The binder covers a patch of beta strands and an adjoining loop on its target, the secretion system C-terminal sorting domain-containing protein from Flavobacterium sp. The patch mixes aromatic and aliphatic side chains with polar ones. The binder is a nanobody of 114 residues, with three loops, CDR1 to CDR3, on a supporting framework.

Target sequence: MDGISYYPNPVKEELHLTWNLVANKLVKSIYLHDLNGRVLKTYSNLEHTSSYKISFFDYPQGTYLVVVQYNTNEQKTIKIVKK

Starting binder: QVQLVESGGGLVQAGGSLRLSCAASGSIDGIVRAGWYRQAPGKQRELVAAIVGGDFIIYADSVKGRFTLSRDNAKNTVYLQMNSLKPEDTAVYYCNVFNGQYYWGQGTQVTVSS

This is the structural model for those sequences.
């Protein structure tokens, strides 16, 4: 899993994402989706960060997709279970 | 202004097949999600199928095993192969793309006669 660490999964309250700052490949945005394809939350302007916390407190139990998009438009999709 | 153009809709008998296509009139960079929604008269718009993050595919339960979503990355085109069509699949089918902004097509009618 190059680049992105995440915990805990399953999540109860907060999902912690961490990554290294690499000059030519920066995390730009994170998009949270449900399994109906709906975008629940967009997190933008992350180019100077190496971590982000996503609250799952208000979301029902289920499976979610977290799409991490780099400034190169490359993407990594992470499957997260909320309990 | 980039527009999404749907094609492939029409009238078909139950048990038949149709293939829907969605093409963008220009370039949309950084696509996070692309797919199809449908809306039947008197109902809310519902997801049919979507590709998320380039390769994670979601299908509505009502179409699993009958519909197949695919993408031609070279042409930036999304296809929906609809097999074993039923009258309950009758709806306007909308192409949708999300890259931080939403893009919607104007819709294509699919009518499945019994």
């Amino acid at each position: 899993m190059d680049g992105i660490s995440y915990y805990p999964n399953p999540v109860k309250e907060e999902l912690h994402l961490t990554w290294n700052l690499v000059a030519n490949k920066l995390v730009k945005s994170i998009y949270l989706h449900d399994l109906n394809g709906r975008v629940l939350k967009t997190y933008s302007n992350l180019e100077h960060t190496s971590s982000y916390k996503i609250s799952f407190f208000d979301y029902p139990q289920g499976t979610y997709l977290v799409v991490v998009q780099y400034n190169t438009n490359e993407q990594k999709t992470i499957k997260i279970v909320k309990k | 202004q980039v527009q999404l153009v749907e094609s492939g809709g029409g009238l078909v008998q139950a048990g038949g097949s149709l293939r829907l296509s969605c093409a963008a009139s220009g370039s949309i960079d950084g696509i996070v999600r692309a797919g199809w929604y449908r809306q039947a008269p008197g109902k809310q718009r519902e997801l049919v199928a979507a590709i998320v993050g380039g390769d994670f595919i979601i299908y509505a339960d009502s179409v699993k095993g009958r519909f197949t979503l695919s993408r031609d990355n070279a042409k930036n085109t999304v296809y929906l192969q609809m097999n074993s069509l039923k009258p309950e699949d009758t709806a306007v089918y909308y192409c949708n793309v999300f890259n931080g902004q939403y893009y919607w097509g104007q819709g294509t009618q699919v009518t499945v006669s019994s």

Numbering runs sequentially along each chain and follows no antibody scheme. Every structure and every change in binding described here is computed, not measured. Mutations are always in the binder, and each variant is compared with the reference, meaning the best design so far, which at first is the starting binder.

Q: The binder's G53 in CDR2 grazes target V67, Q75 and T77. In CDR3, F98 rests on target Y31 and V39, and Y102 brushes V39. What is the predicted net effect of G53L/F98M/Y102Q on binding?

A: A large loss, with no reliable placement on the target. Crowding at 53 or removal of the ring at 98 could be responsible, but the mutations cannot be separated.

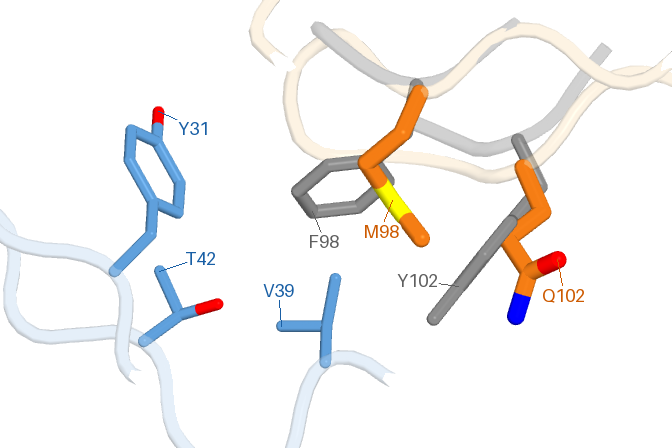
F98M and Y102Q overlaid on the reference pose near target Y31, V39 and T42, with old side chains gray, new ones orange and target residues blue. These views use one predicted model apiece and draw its polar contacts as dashes; the discussion ignores those that don't recur across predictions.

Q: F98V alone replaces the ring lying against target Y31 and V39. How would you characterise the predicted outcome?

A: Severely impaired binding, and no dependable pose. Valine is also hydrophobic, so this spot probably needs the reach and flat face of a ring.

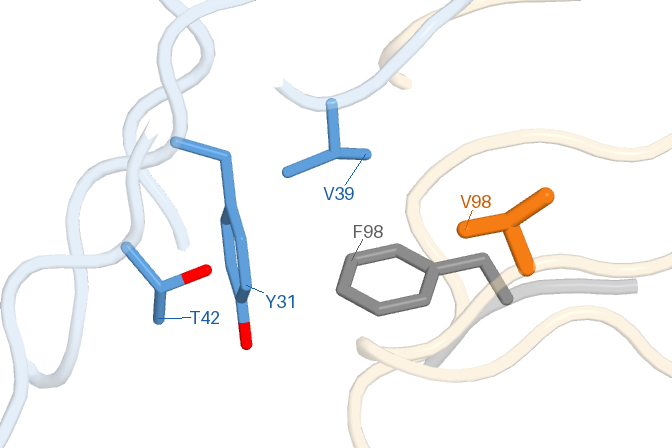
F98V beside target Y31, V39 and T42.

Q: In CDR2, V52 sits against target H33 and L65, and I58 against L35. G100 in CDR3 skims target Y31. Would V52F/I58G/G100H be expected to hold on more firmly?

A: No, less firmly, and its pose is uncertain. Phenylalanine may overfill the space at 52, while glycine leaves no side chain to cover target L35.

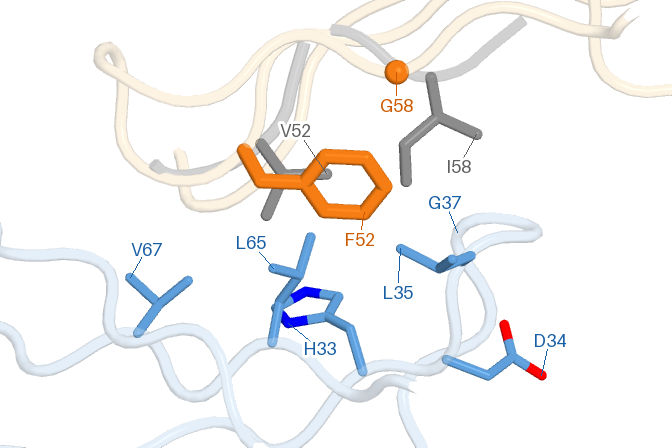
V52F and I58G near target H33, L35, L65 and V67.

Q: G100Y puts a ring where glycine only skims target Y31. What is the expected affinity change?

A: A decrease. The tyrosine merely grazes target K28, Y31 and Q69. Elsewhere, binder Y37 gains a hydrogen bond to the target's N36 backbone, V52 gains a backbone bond to target T77, and I58 reaches target L65. These gains do not explain the loss, though the loop may need glycine's flexibility.

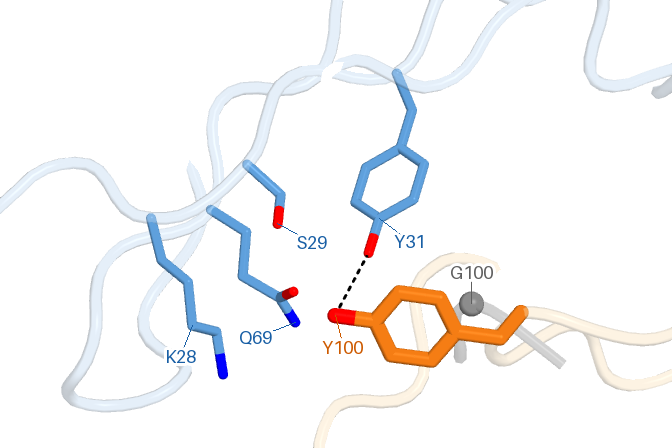
G100Y beside target K28, S29, Y31 and Q69.

Q: D29 in CDR1 lightly touches target N73, G54 in CDR2 lightly touches target Q75, and I58 lies on target L35. What would you expect D29P/G54D/I58L to do to binding?

A: It is predicted to strengthen it, and this variant becomes the reference. D54 hydrogen-bonds to target Q75, L58 covers both L35 and L65, and P29 still brushes N73. A carboxylate suits glutamine's amide and proline may steady CDR1, but no single mutation can be credited.

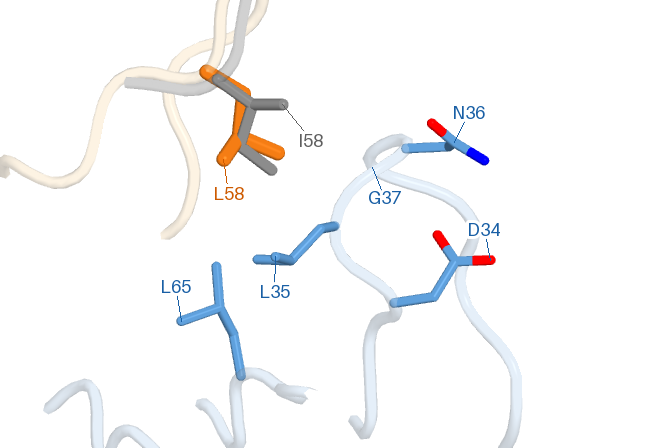
I58L near target L35, N36 and L65.

Q: V32 in CDR1 nestles against target Y31 and V67, L58 covers L35 and L65, and Y102 brushes V39. What net effect is predicted for V32I/L58M/Y102F?

A: A net loss in binding. I32 additionally reaches target Q69 and Q75, and F102 settles on V39, but M58 gives up L65 and D54 loses its bond to Q75. The larger residue at 32 may disturb the fit around that glutamine.

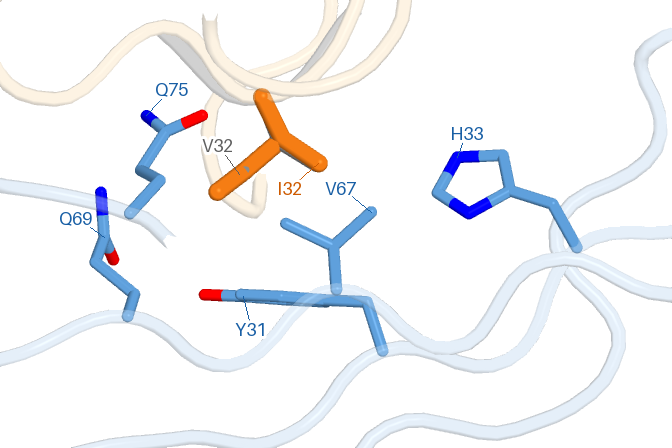
V32I among target Y31, V67, Q69 and Q75.

Q: V32 and F98 both lean on target Y31, as well as on V67 and V39 respectively, and G100 skims Y31. How does predicted binding fare with V32A/F98I/G100K?

A: It is badly impaired, and no convincing pose emerges. Shrinking both side chains probably strips the packing around target Y31, and lysine may add to the damage.

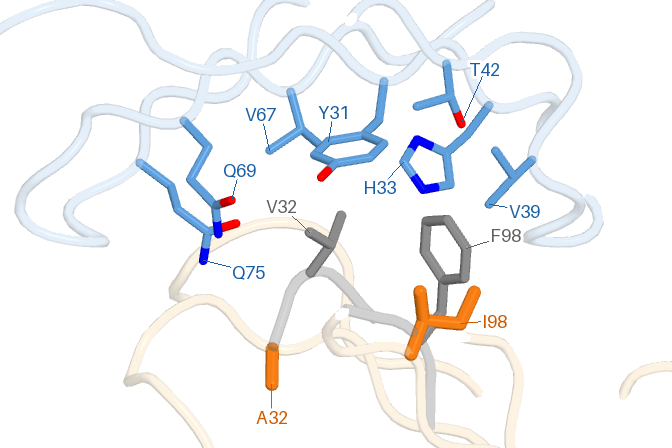
V32A and F98I overlaid on the reference pose near target Y31, V39 and V67.

Q: V32P/D54E/F98Y alters those same two partners of target Y31, along with the aspartate bonded to target Q75. Would the modelled grip be firmer?

A: No, far weaker, with no trustworthy pose. Proline may distort the CDR1 backbone, and glutamate may overshoot Q75. Tyrosine retains the ring, making it a less obvious suspect.

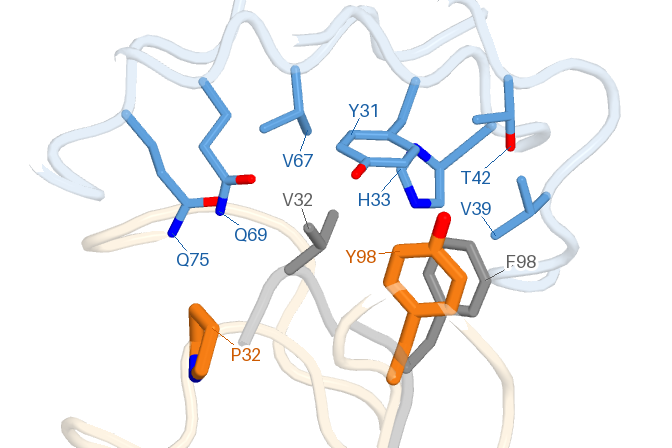
F98Y and V32P overlaid on the reference pose near target Y31, V39 and V67.

Q: In CDR1, I31 makes a backbone hydrogen bond with target Q75, while R33 lies on target G37 and bonds to its backbone. D54 also bonds to Q75. What affinity change is expected for I31V/R33E/D54T?

A: None to speak of, so the reference stays. V31 keeps the backbone bond. E33 still lies on target G37 and now bonds to target H33, while binder Y37 picks up the G37 backbone. T54 only grazes target Q75 and T77, so gains and losses may cancel.

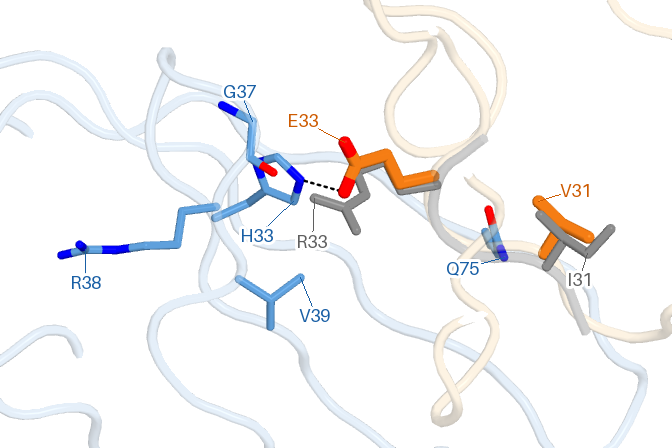
R33E and I31V near target H33, G37 and Q75.

Q: G30 in CDR1 bonds through its backbone to target Q69, V52 sits on target H33 and L65, and Y102 brushes V39. What, if anything, should G30T/V52L/Y102F do to binding?

A: It is predicted to weaken it greatly, leaving the pose unresolved. Threonine may resist a backbone shape that glycine allows, or leucine may crowd position 52. F102 has already appeared in a well-defined complex.

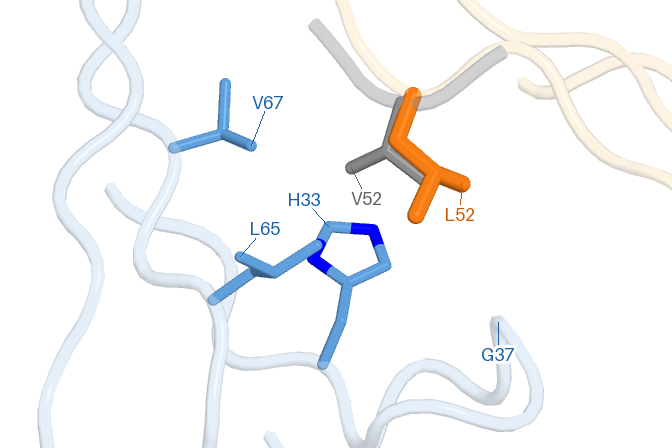
V52L overlaid on the reference pose near target H33, L65 and V67.

Q: Y102 makes only glancing contact with target V39. What is the computed net effect of Y102E?

A: A net gain in binding, and the mutation joins the reference. E102 has no lasting contact with the target, so contacts do not explain the gain. The position may simply be exposed enough to suit a charged residue.

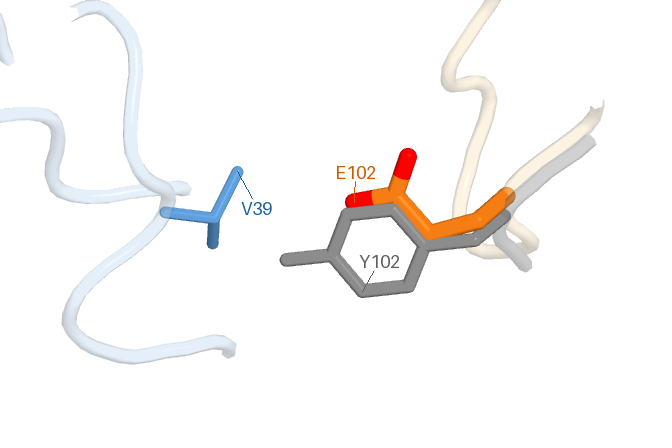
Y102E beside target V39.

Q: G30 has its backbone bond to target Q69, G53 grazes target V67, Q75 and T77, and N99 in CDR3 skims target Y31. How would you describe predicted binding for G30S/G53M/N99I?

A: Greatly impaired, without a reliable pose. Two glycines close to the target acquire side chains, and either site may lack room, though N99I could also contribute.

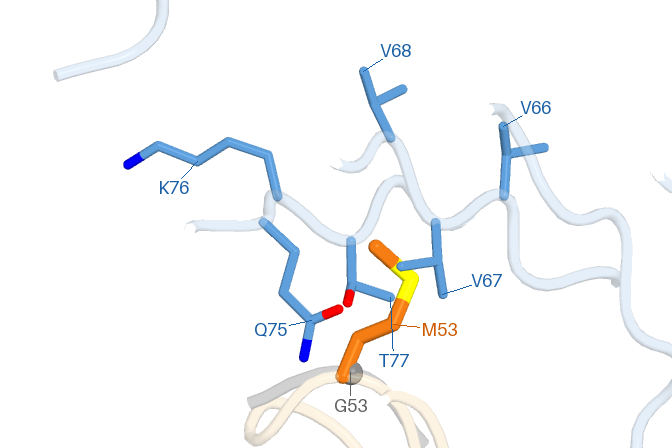
G53M overlaid on the reference pose near target V67, Q75 and T77.

Q: G53 lies near target V67, Q75 and T77, D54 bonds to Q75, and L58 covers L35 and L65. Would G53D/D54H/L58D be expected to bind more firmly?

A: No, much less firmly, and it finds no settled position. Aspartate at 58 would put a charge against two leucines, which is probably costly, and 53 again loses its glycine.

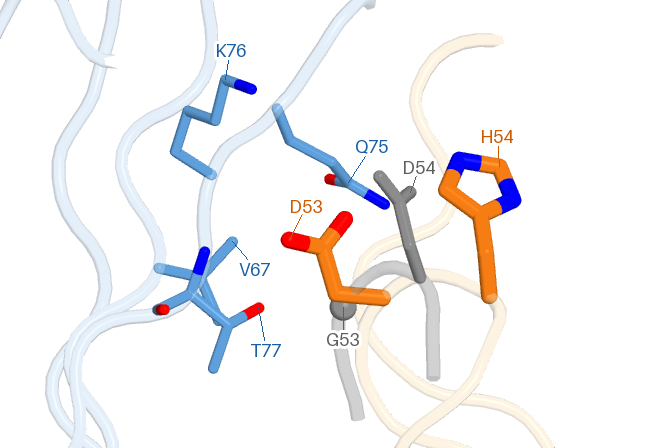
G53D and D54H overlaid on the reference pose near target V67, Q75 and T77.

Q: Binder R33 holds target G37, V52 sits on target H33 and L65, and G53 grazes V67, Q75 and T77. What is the expected affinity change for R33S/V52N/G53M?

A: A large decrease, with the pose in doubt. Serine may be too short to reach the target loop, asparagine too polar beside L65, and methionine too bulky for 53.

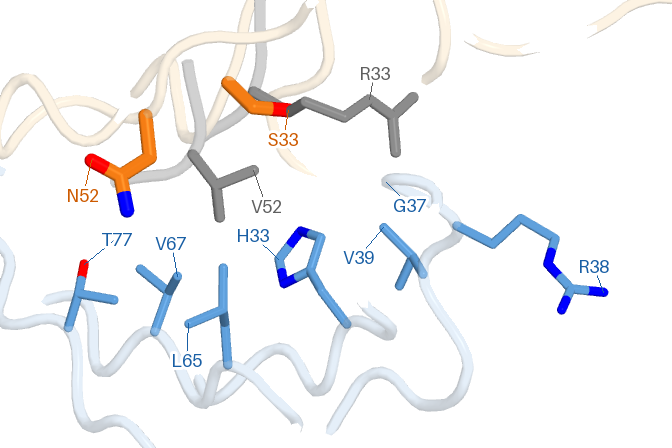
V52N and R33S overlaid on the reference pose near target H33, G37 and L65.

Q: L58 covers target L35 and L65, F98 rests on target Y31 and V39, and N99 skims Y31. What would you expect from L58I/F98Y/N99K?

A: Stronger predicted binding, making this the reference. The restored I58 touches only L35, Y98 keeps both of the ring's partners, and K99 makes no persistent contact. Binder R33 trades its packing on target G37 for packing and a hydrogen bond with target H33, and binder Y37 bonds to the G37 backbone. This rearrangement may underlie the gain, but which mutation drives it is unknown.

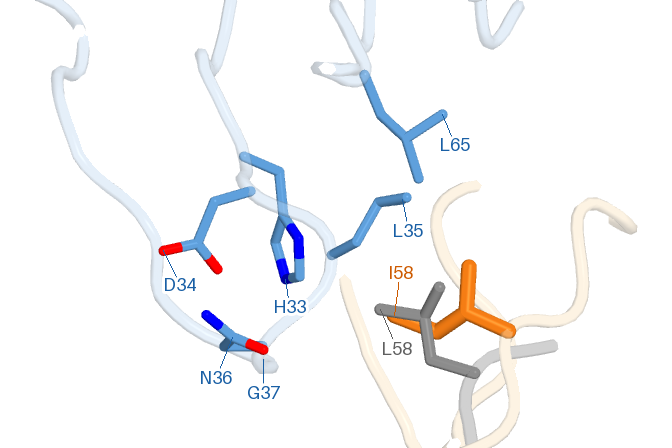
L58I near target L35, N36 and L65.

Q: Binder R33 bonds to target H33 and the G37 backbone, D54 bonds to both the side chain and backbone of target Q75, and Y98 rests on Y31 and V39. What net effect is predicted for R33L/D54E/Y98I?

A: A large loss, with no credible pose. Leucine's side chain cannot hydrogen-bond, glutamate shifts the carboxylate outward, and isoleucine removes the ring, which by analogy with F98V might suffice.

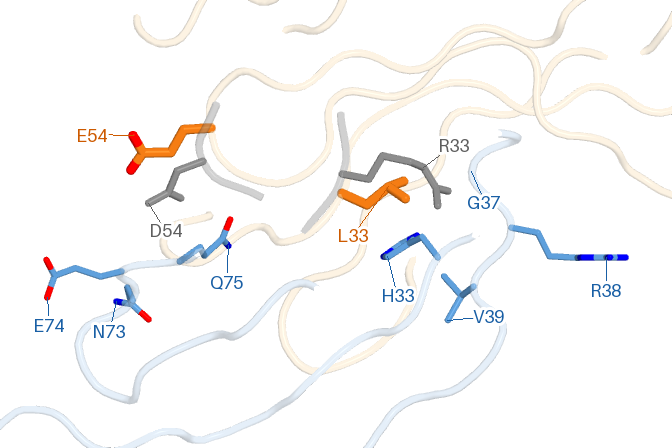
R33L and D54E near target H33, G37 and Q75.

Q: F56 in CDR2 spreads across target L65, T77 and K79. How would you characterise the predicted outcome of F56Q?

A: Severely impaired binding, and the pose becomes unreliable. Flexible, polar glutamine probably cannot replace a ring covering a leucine and the carbon-rich parts of threonine and lysine.

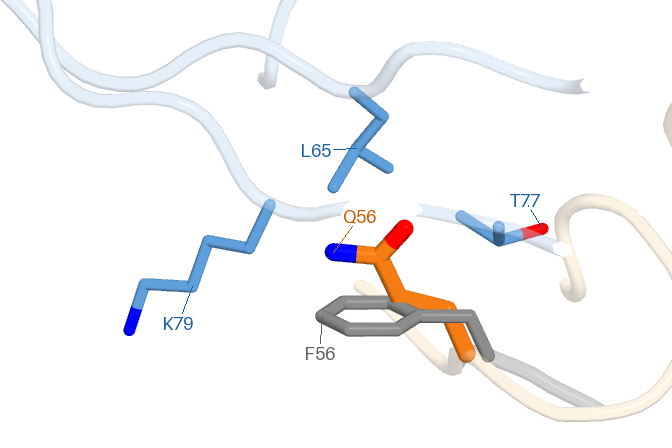
F56Q overlaid on the reference pose near target L65, T77 and K79.

The best design overall carries D29P/G54D/F98Y/N99K/Y102E, with position 58 back at isoleucine. It is predicted to bind far better than the starting binder, and its interface is modelled with confidence.

Final binder: QVQLVESGGGLVQAGGSLRLSCAASGSIPGIVRAGWYRQAPGKQRELVAAIVGDDFIIYADSVKGRFTLSRDNAKNTVYLQMNSLKPEDTAVYYCNVYKGQEYWGQGTQVTVSS

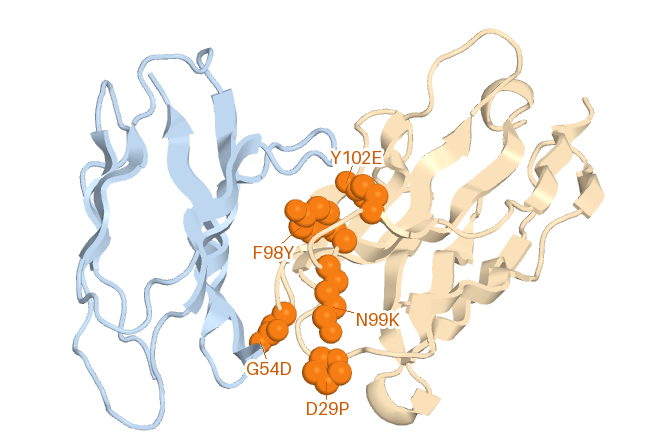
The final complex, with the target pale blue, the binder pale orange and side chains that differ from the start as orange spheres.

The predictions favor two aromatic anchors on the binder: phenylalanine at 56 over target L65, T77 and K79, and tyrosine or phenylalanine at 98 against target Y31 and V39. Single mutations support both. Between and beside them, compact hydrophobic residues fare best: valine at 32 on target Y31 and V67, valine at 52 on target H33 and L65, and isoleucine or leucine at 58 on target L35.

The favored polar contacts are backbone bonds from binder 30, 31 and 52 to target Q69, Q75 and T77, aspartate at 54 facing Q75, and arginine at 33 engaging target H33 and G37. Glutamate at 33 and threonine at 54 are tolerated in the one variant that contains them. Framework Y37 and L47 cover the target's N36–G37 loop, P29 rests on target N73, and glutamate is preferred to tyrosine at binder 102.

The predictions argue against losing either ring or adding tyrosine at 100. They also discourage replacing the glycines at 30 and 53 or the valines at 32 and 52, or putting a charge at 58, although those changes were only tried alongside others.